A minibinder for a Streptomyces anti-sigma factor antagonist

The surface that the binder covers on this Streptomyces anti-sigma factor antagonist is made of helices and neighbouring loops. It combines exposed hydrophobic side chains with acidic loop residues and helix-borne arginines. The binder is a three-helix protein of 66 residues. All structures and outcomes here are model predictions, and none has been checked by experiment.

Target sequence: MVTVLPDFAPPSRVYRAHGHTVLALCGEIDIATAAEVVPYLEAVTAPYEPKVVIDLTAVTFFDCSGLRLLSAARRRVTARHGSLTVVCAHPFTLRILALSGLGPALRLVPTLEDAVRPPAPPAPRAAAEPGGGTPACDGRARRHTAADSG

Starting binder sequence: SRRERRMAEARKSFEFLRELFKKMSREDLKEILEIFKIMKEKVKSEEAREDIDTSIELVKEELKKQ

The binder's first helix runs past target I31, C64 and R68, and its second lies against target F92, I96 and L99. The following loop and third helix meet target E28, D30, F61 and D63. Each variant is made from the best design so far, called the template, and compared with it. Changes always refer to binder residues.

The first variant, E9→N with I52→A, comes out behind in the prediction. In helix 1, N9 trades a salt bridge with target R68 for a hydrogen bond and leaves target I31. In helix 3, the smaller A52 still touches target F61. Either change could be responsible.

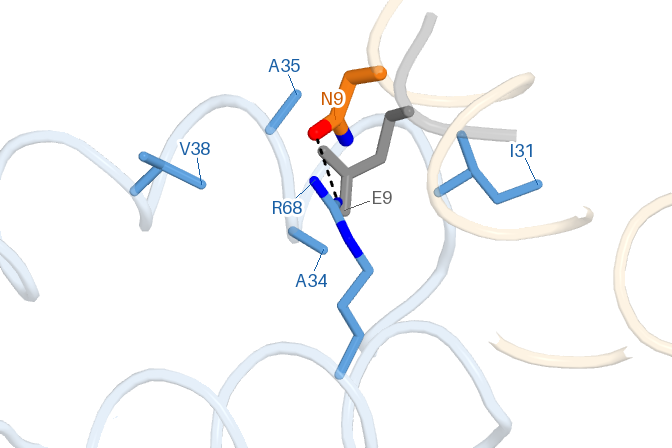
E9→N near target I31, A35 and R68, with the old side chain gray, the new one orange and target residues blue. Only one of the repeated predictions is pictured each time, with dashes for its possible hydrogen bonds; a bond that most other predictions lack is treated as absent in the text.

L17→F, I32→D and V43→I together come out far behind, with no reliable placement on the target. Binder I32 had rested against target I96 and L99, where a charged aspartate would plausibly be costly. Extra bulk beside target C64 and F61, at positions 17 and 43, may also contribute.

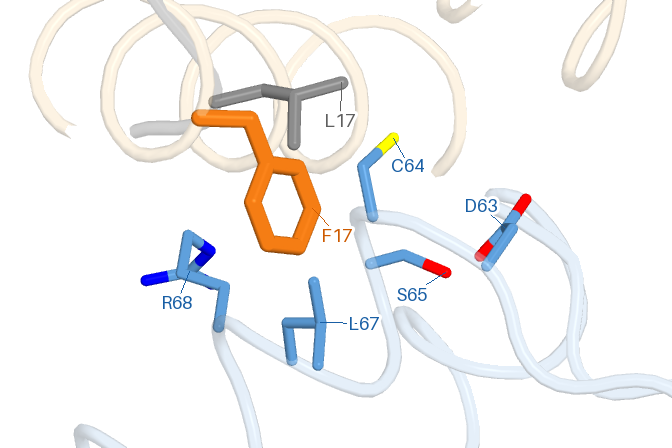
L17→F near target C64 and L67, with the variant overlaid on the template's pose.

With K44→E and D51→Q, the prediction puts the variant behind. Q51 replaces repulsion from target D30 and D63 with a hydrogen bond to D63, which looks helpful. However, loop residue E44, while keeping its backbone hydrogen bond, brings a negative charge beside target E28, which may outweigh that.

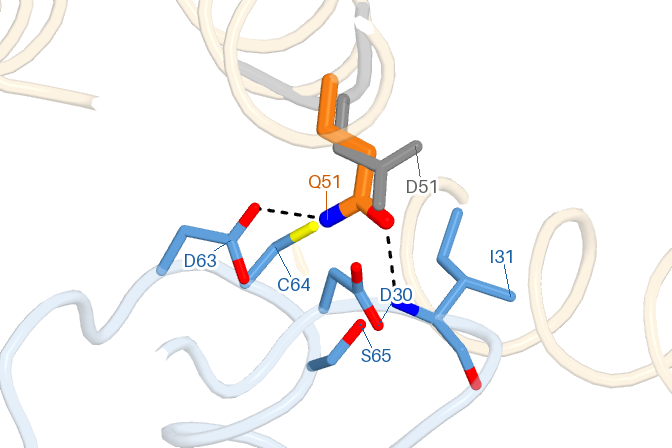
D51→Q among target D30, I31 and D63.

The pair M39→V and V43→K also falls behind. Binder M39 had reached from helix 2 to target F61, F92 and I96, whereas valine only grazes F92, and neighbouring hydrophobic contacts disappear. A new salt bridge from K43 to target E28 apparently cannot compensate.

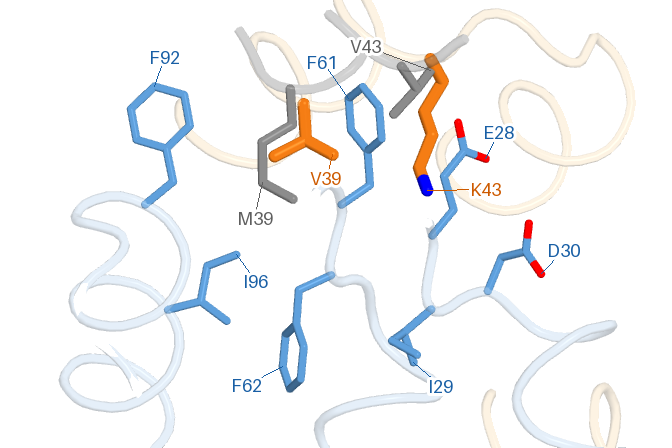
M39→V and V43→K near target E28, F61, F92 and I96.

Combining R6→Q with E31→I leaves the variant behind. Position 6 still touches target A32 and position 31 still touches target L99, but isoleucine cannot form the glutamate's salt bridge with target R95. That loss is a plausible cause.

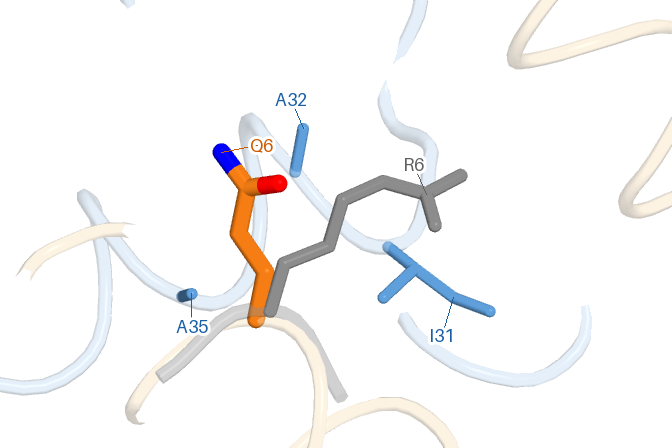
R6→Q beside target I31, A32 and A35.

M39→W with A48→L comes out behind. Tryptophan keeps target F61 and I96 but loses F92. In helix 3, L48 extends to target E28 and D63, and binder S45 loses its side-chain hydrogen bond to E28. A leucine may be poorly suited to these acidic surroundings.

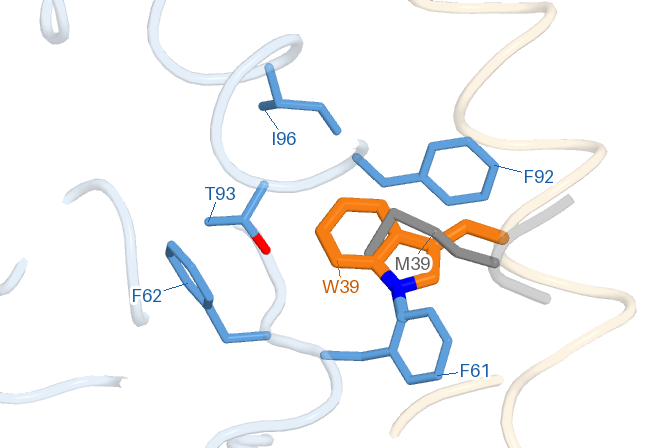
M39→W near target F61, F92 and I96.

R6→I, A10→G and I20 in place of leucine (L20→I), all in helix 1, come out ahead in the prediction and are carried into the template. I6 still meets target A32, I20 still meets target S100, and G10 largely withdraws from target I31. Isoleucine may suit the nonpolar A32 better than arginine does, but the contacts offer no clear explanation.

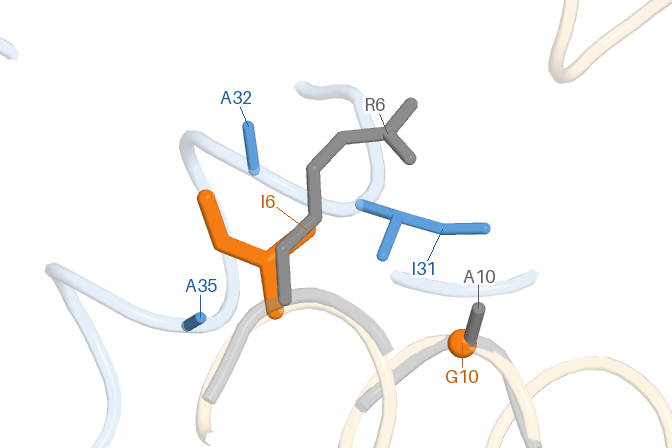
R6→I and A10→G beside target I31, A32 and A35.

Next, I20→L and D51→R land far behind. Leucine simply restores the starting residue against target S100. R51 forms a salt bridge with target D30 but gives up the aspartate's hydrogen bond to the backbone of target I31, and helix 1 loses contacts too. Matching charges may matter less here than fitting the backbone.

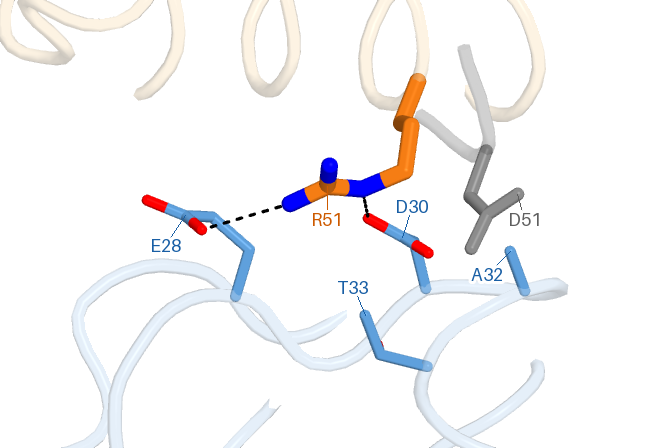
D51→R near target D30 and A32, with the old binder overlaid on the new pose.

The variant carrying E31→F, E47→S and D51→L comes out far behind and has no dependable bound arrangement. S47 removes a negative charge near target D30, but the other side chains can no longer make the salt bridge to target R95 or the hydrogen bond to target I31. Both are candidate losses.

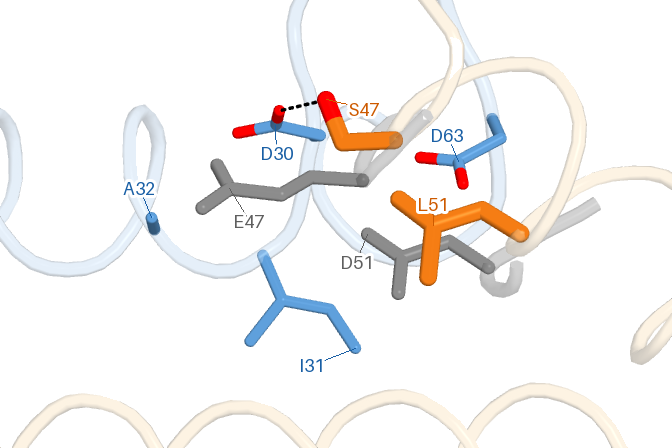
D51→L and E47→S near target D30, I31 and D63.

For I20→S with A48→N, the prediction is again far behind, and the binder's position is uncertain. Serine offers less surface to target S100, while asparagine puts a larger, polar group where alanine sat against target F61. Their effects cannot be separated.

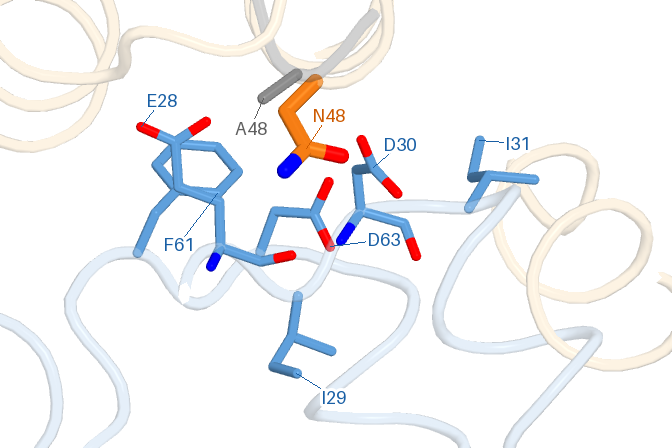
A48→N near target D30 and F61, with the variant overlaid on the template's pose.

S13→E, L17→M and A48→G finish behind the template. In helix 1, E13 gains hydrogen bonds to target S65 but approaches the like-charged target D63, while M17 stays on target C64. G48 bonds to target D30 through its backbone but loses target F61. The repulsion and lost packing may offset the new bonds.

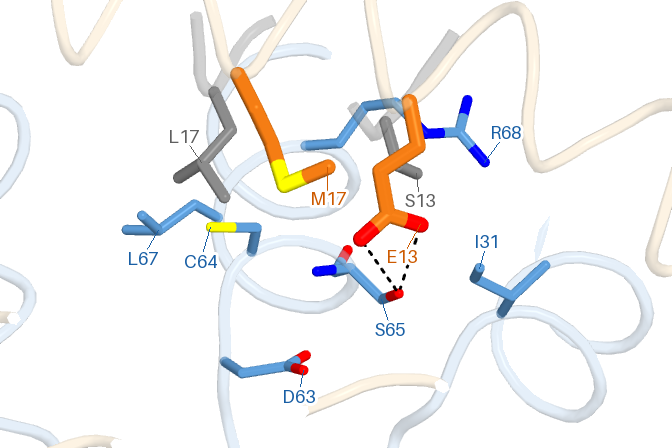
S13→E and L17→M near target D63, C64 and S65.

E9→K with I52→E comes out far behind. K9 loses the salt bridge to target R68, and E52 places an acid against target F61 and near target D63. Both charges seem mismatched to their surroundings, and binder S13 and F14 lose contact with target C64.

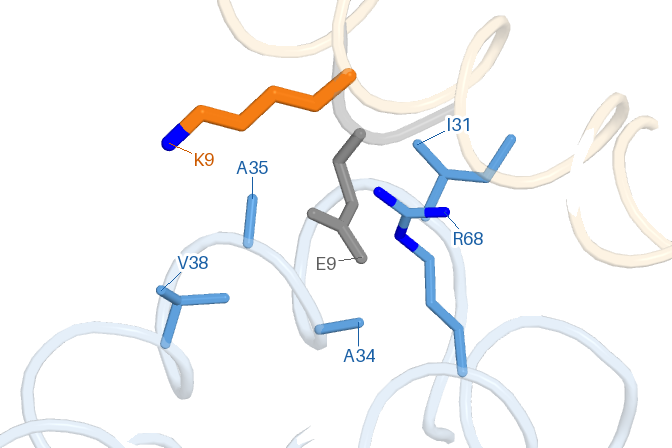
E9→K near target A35 and R68.

Together, E9→A, M24→L and I35→V also end up far behind. A9 cannot pair with target R68, and loop residue L24 scarcely reaches target L99. V35 retains target F92, R95 and I96, but binder I32 loses I96. Several modest losses may be adding up.

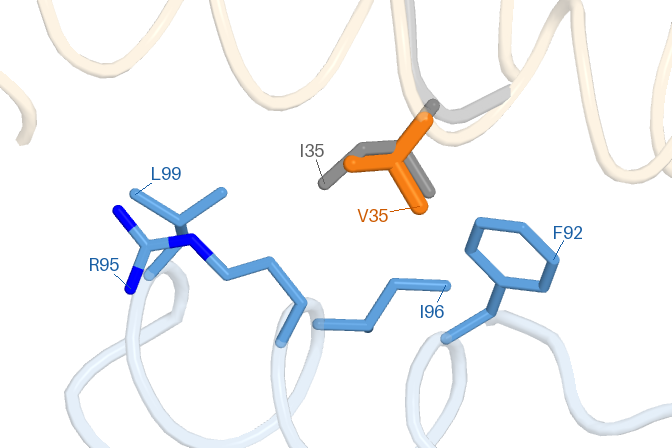
I35→V against target F92, R95, I96 and L99.

The prediction places R5→E with I6→T behind. Position 5 remains marginal to target A35, and T6 still touches target A32. The contacts do not explain the result, though it fits a preference for a hydrophobic residue at position 6.

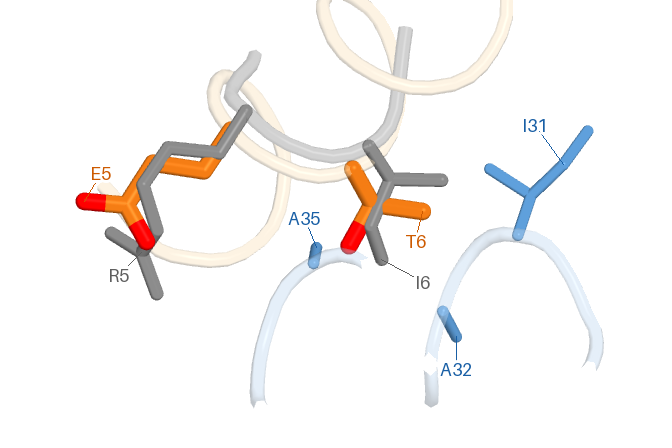
I6→T and R5→E beside target I31, A32 and A35.

V43→Y and A48→K come out far behind. On paper both gain, since Y43 hydrogen-bonds to the backbone of target T60 and K48 forms salt bridges with target E28 and D30. Yet binder K44 and S45 lose their backbone hydrogen bonds to E28, suggesting that the larger side chains displace the loop.

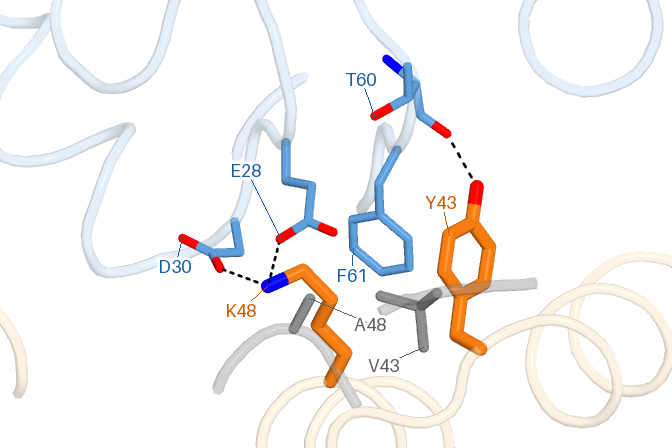
A48→K and V43→Y near target E28, D30, T60 and F61.

E47→Y and D51→E, both in helix 3, come out ahead and join the template. Y47 replaces repulsion from target D30 with packing against target D30, I31 and A32. The longer E51 keeps the hydrogen bond to target I31 and also reaches the backbone of target C64 and S65 and the S65 hydroxyl. Backbone NH groups are good partners for a carboxylate, which may offset the nearby target D63. Neither change is tested alone, so the credit is shared.

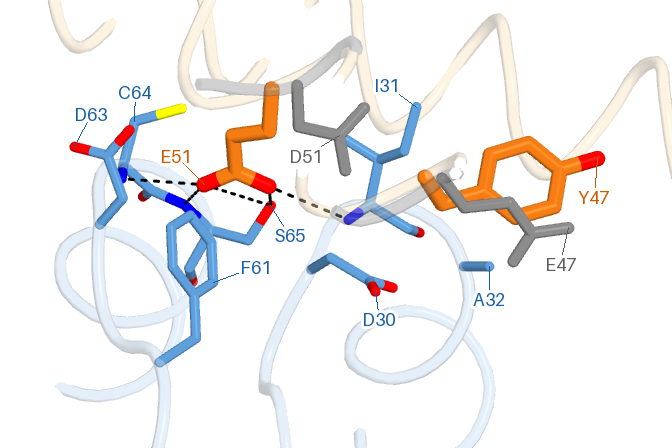
D51→E and E47→Y near target D30, I31, C64 and S65.

M39→N, V43→A and I52→A come out level with the template and are not kept. All three positions still touch target F61. N39 loses target I96 but hydrogen-bonds to the backbone of target F62, perhaps an even exchange.

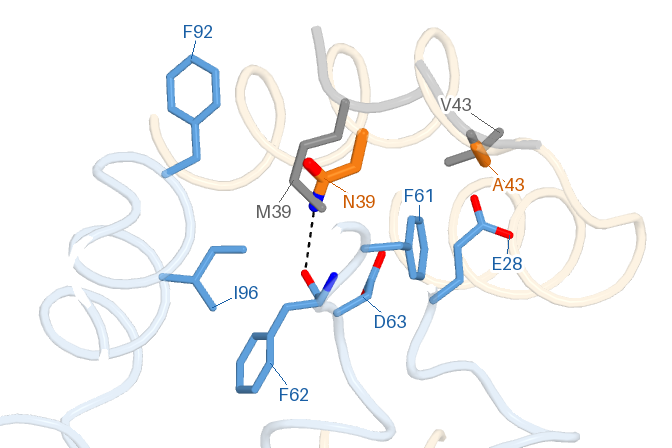
M39→N and V43→A near target F61, F62 and I96.

With E4→G, E9→N and D53→T, the prediction is about level, so the template stands. Positions 4 and 53 have no consistent target contact, and N9 loses the salt bridge to target R68. That bridge therefore seems dispensable here. E9→N and I52→A fell behind together earlier, so their cost may depend on the template or on being combined.

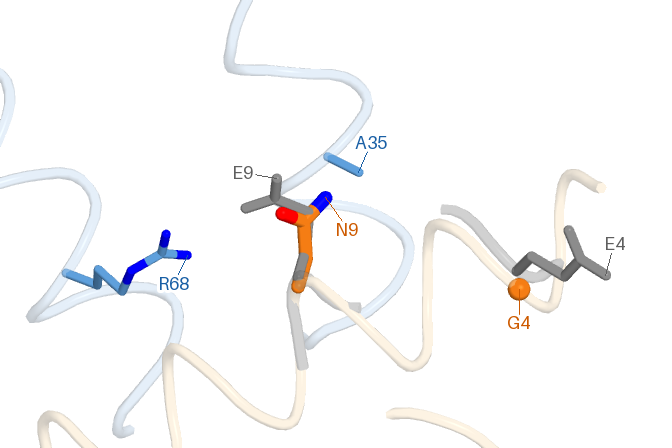
E9→N and E4→G, shown with target A35 and R68.

D28→A with E57→K is neither ahead nor behind, and is not adopted. Binder A28 nearly loses target L99, and position 57 makes no lasting target contact before or after. Both positions appear peripheral.

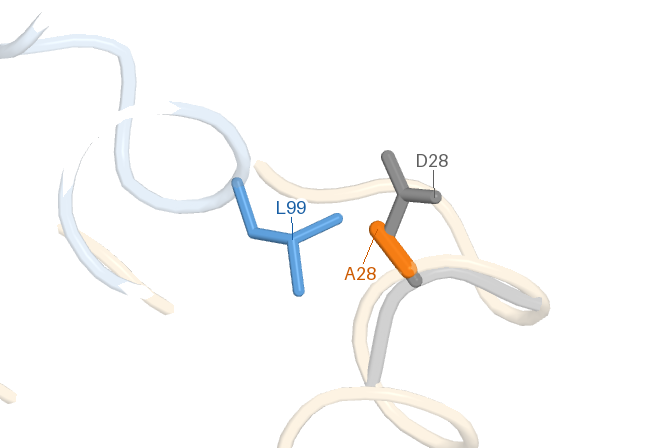
D28→A beside target L99.

The best design overall carries R6→I, A10→G, L20→I, E47→Y and D51→E. It comes out ahead of the start, with a confidently predicted interface.

Final binder sequence: SRRERIMAEGRKSFEFLREIFKKMSREDLKEILEIFKIMKEKVKSEYAREEIDTSIELVKEELKKQ

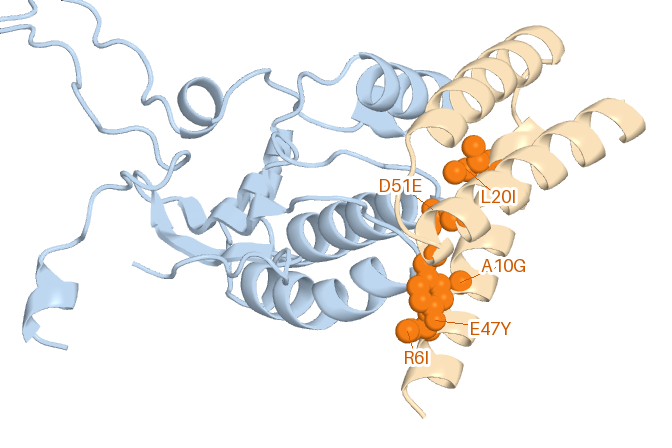
The final complex, with the target pale blue, the binder pale orange and side chains that differ from the start as orange spheres.

The predictions favor a hydrophobic face on helix 2, with binder I32, I35 and I38 covering target F92, I96 and L99, and binder E31 pairing with target R95. In helix 1 they favor isoleucine at positions 6 and 20, against target A32 and S100. Binder F16 and L17 supply packing near target L67 and C64, though their individual value is not established. In helix 3 they favor an aromatic residue at 47 over target I31 and A32, together with a glutamate at 51 that reaches the backbone of target I31, C64 and S65.

Around target F61, the predictions favor small residues at binder positions 43 and 48, leaving the loop free to hydrogen-bond to target E28. They disfavor bulk there even when it adds salt bridges, as well as arginine or leucine at 51 and new acids at 13, 32, 44 or 52. Because every variant combines changes, these preferences are inferences rather than isolated effects.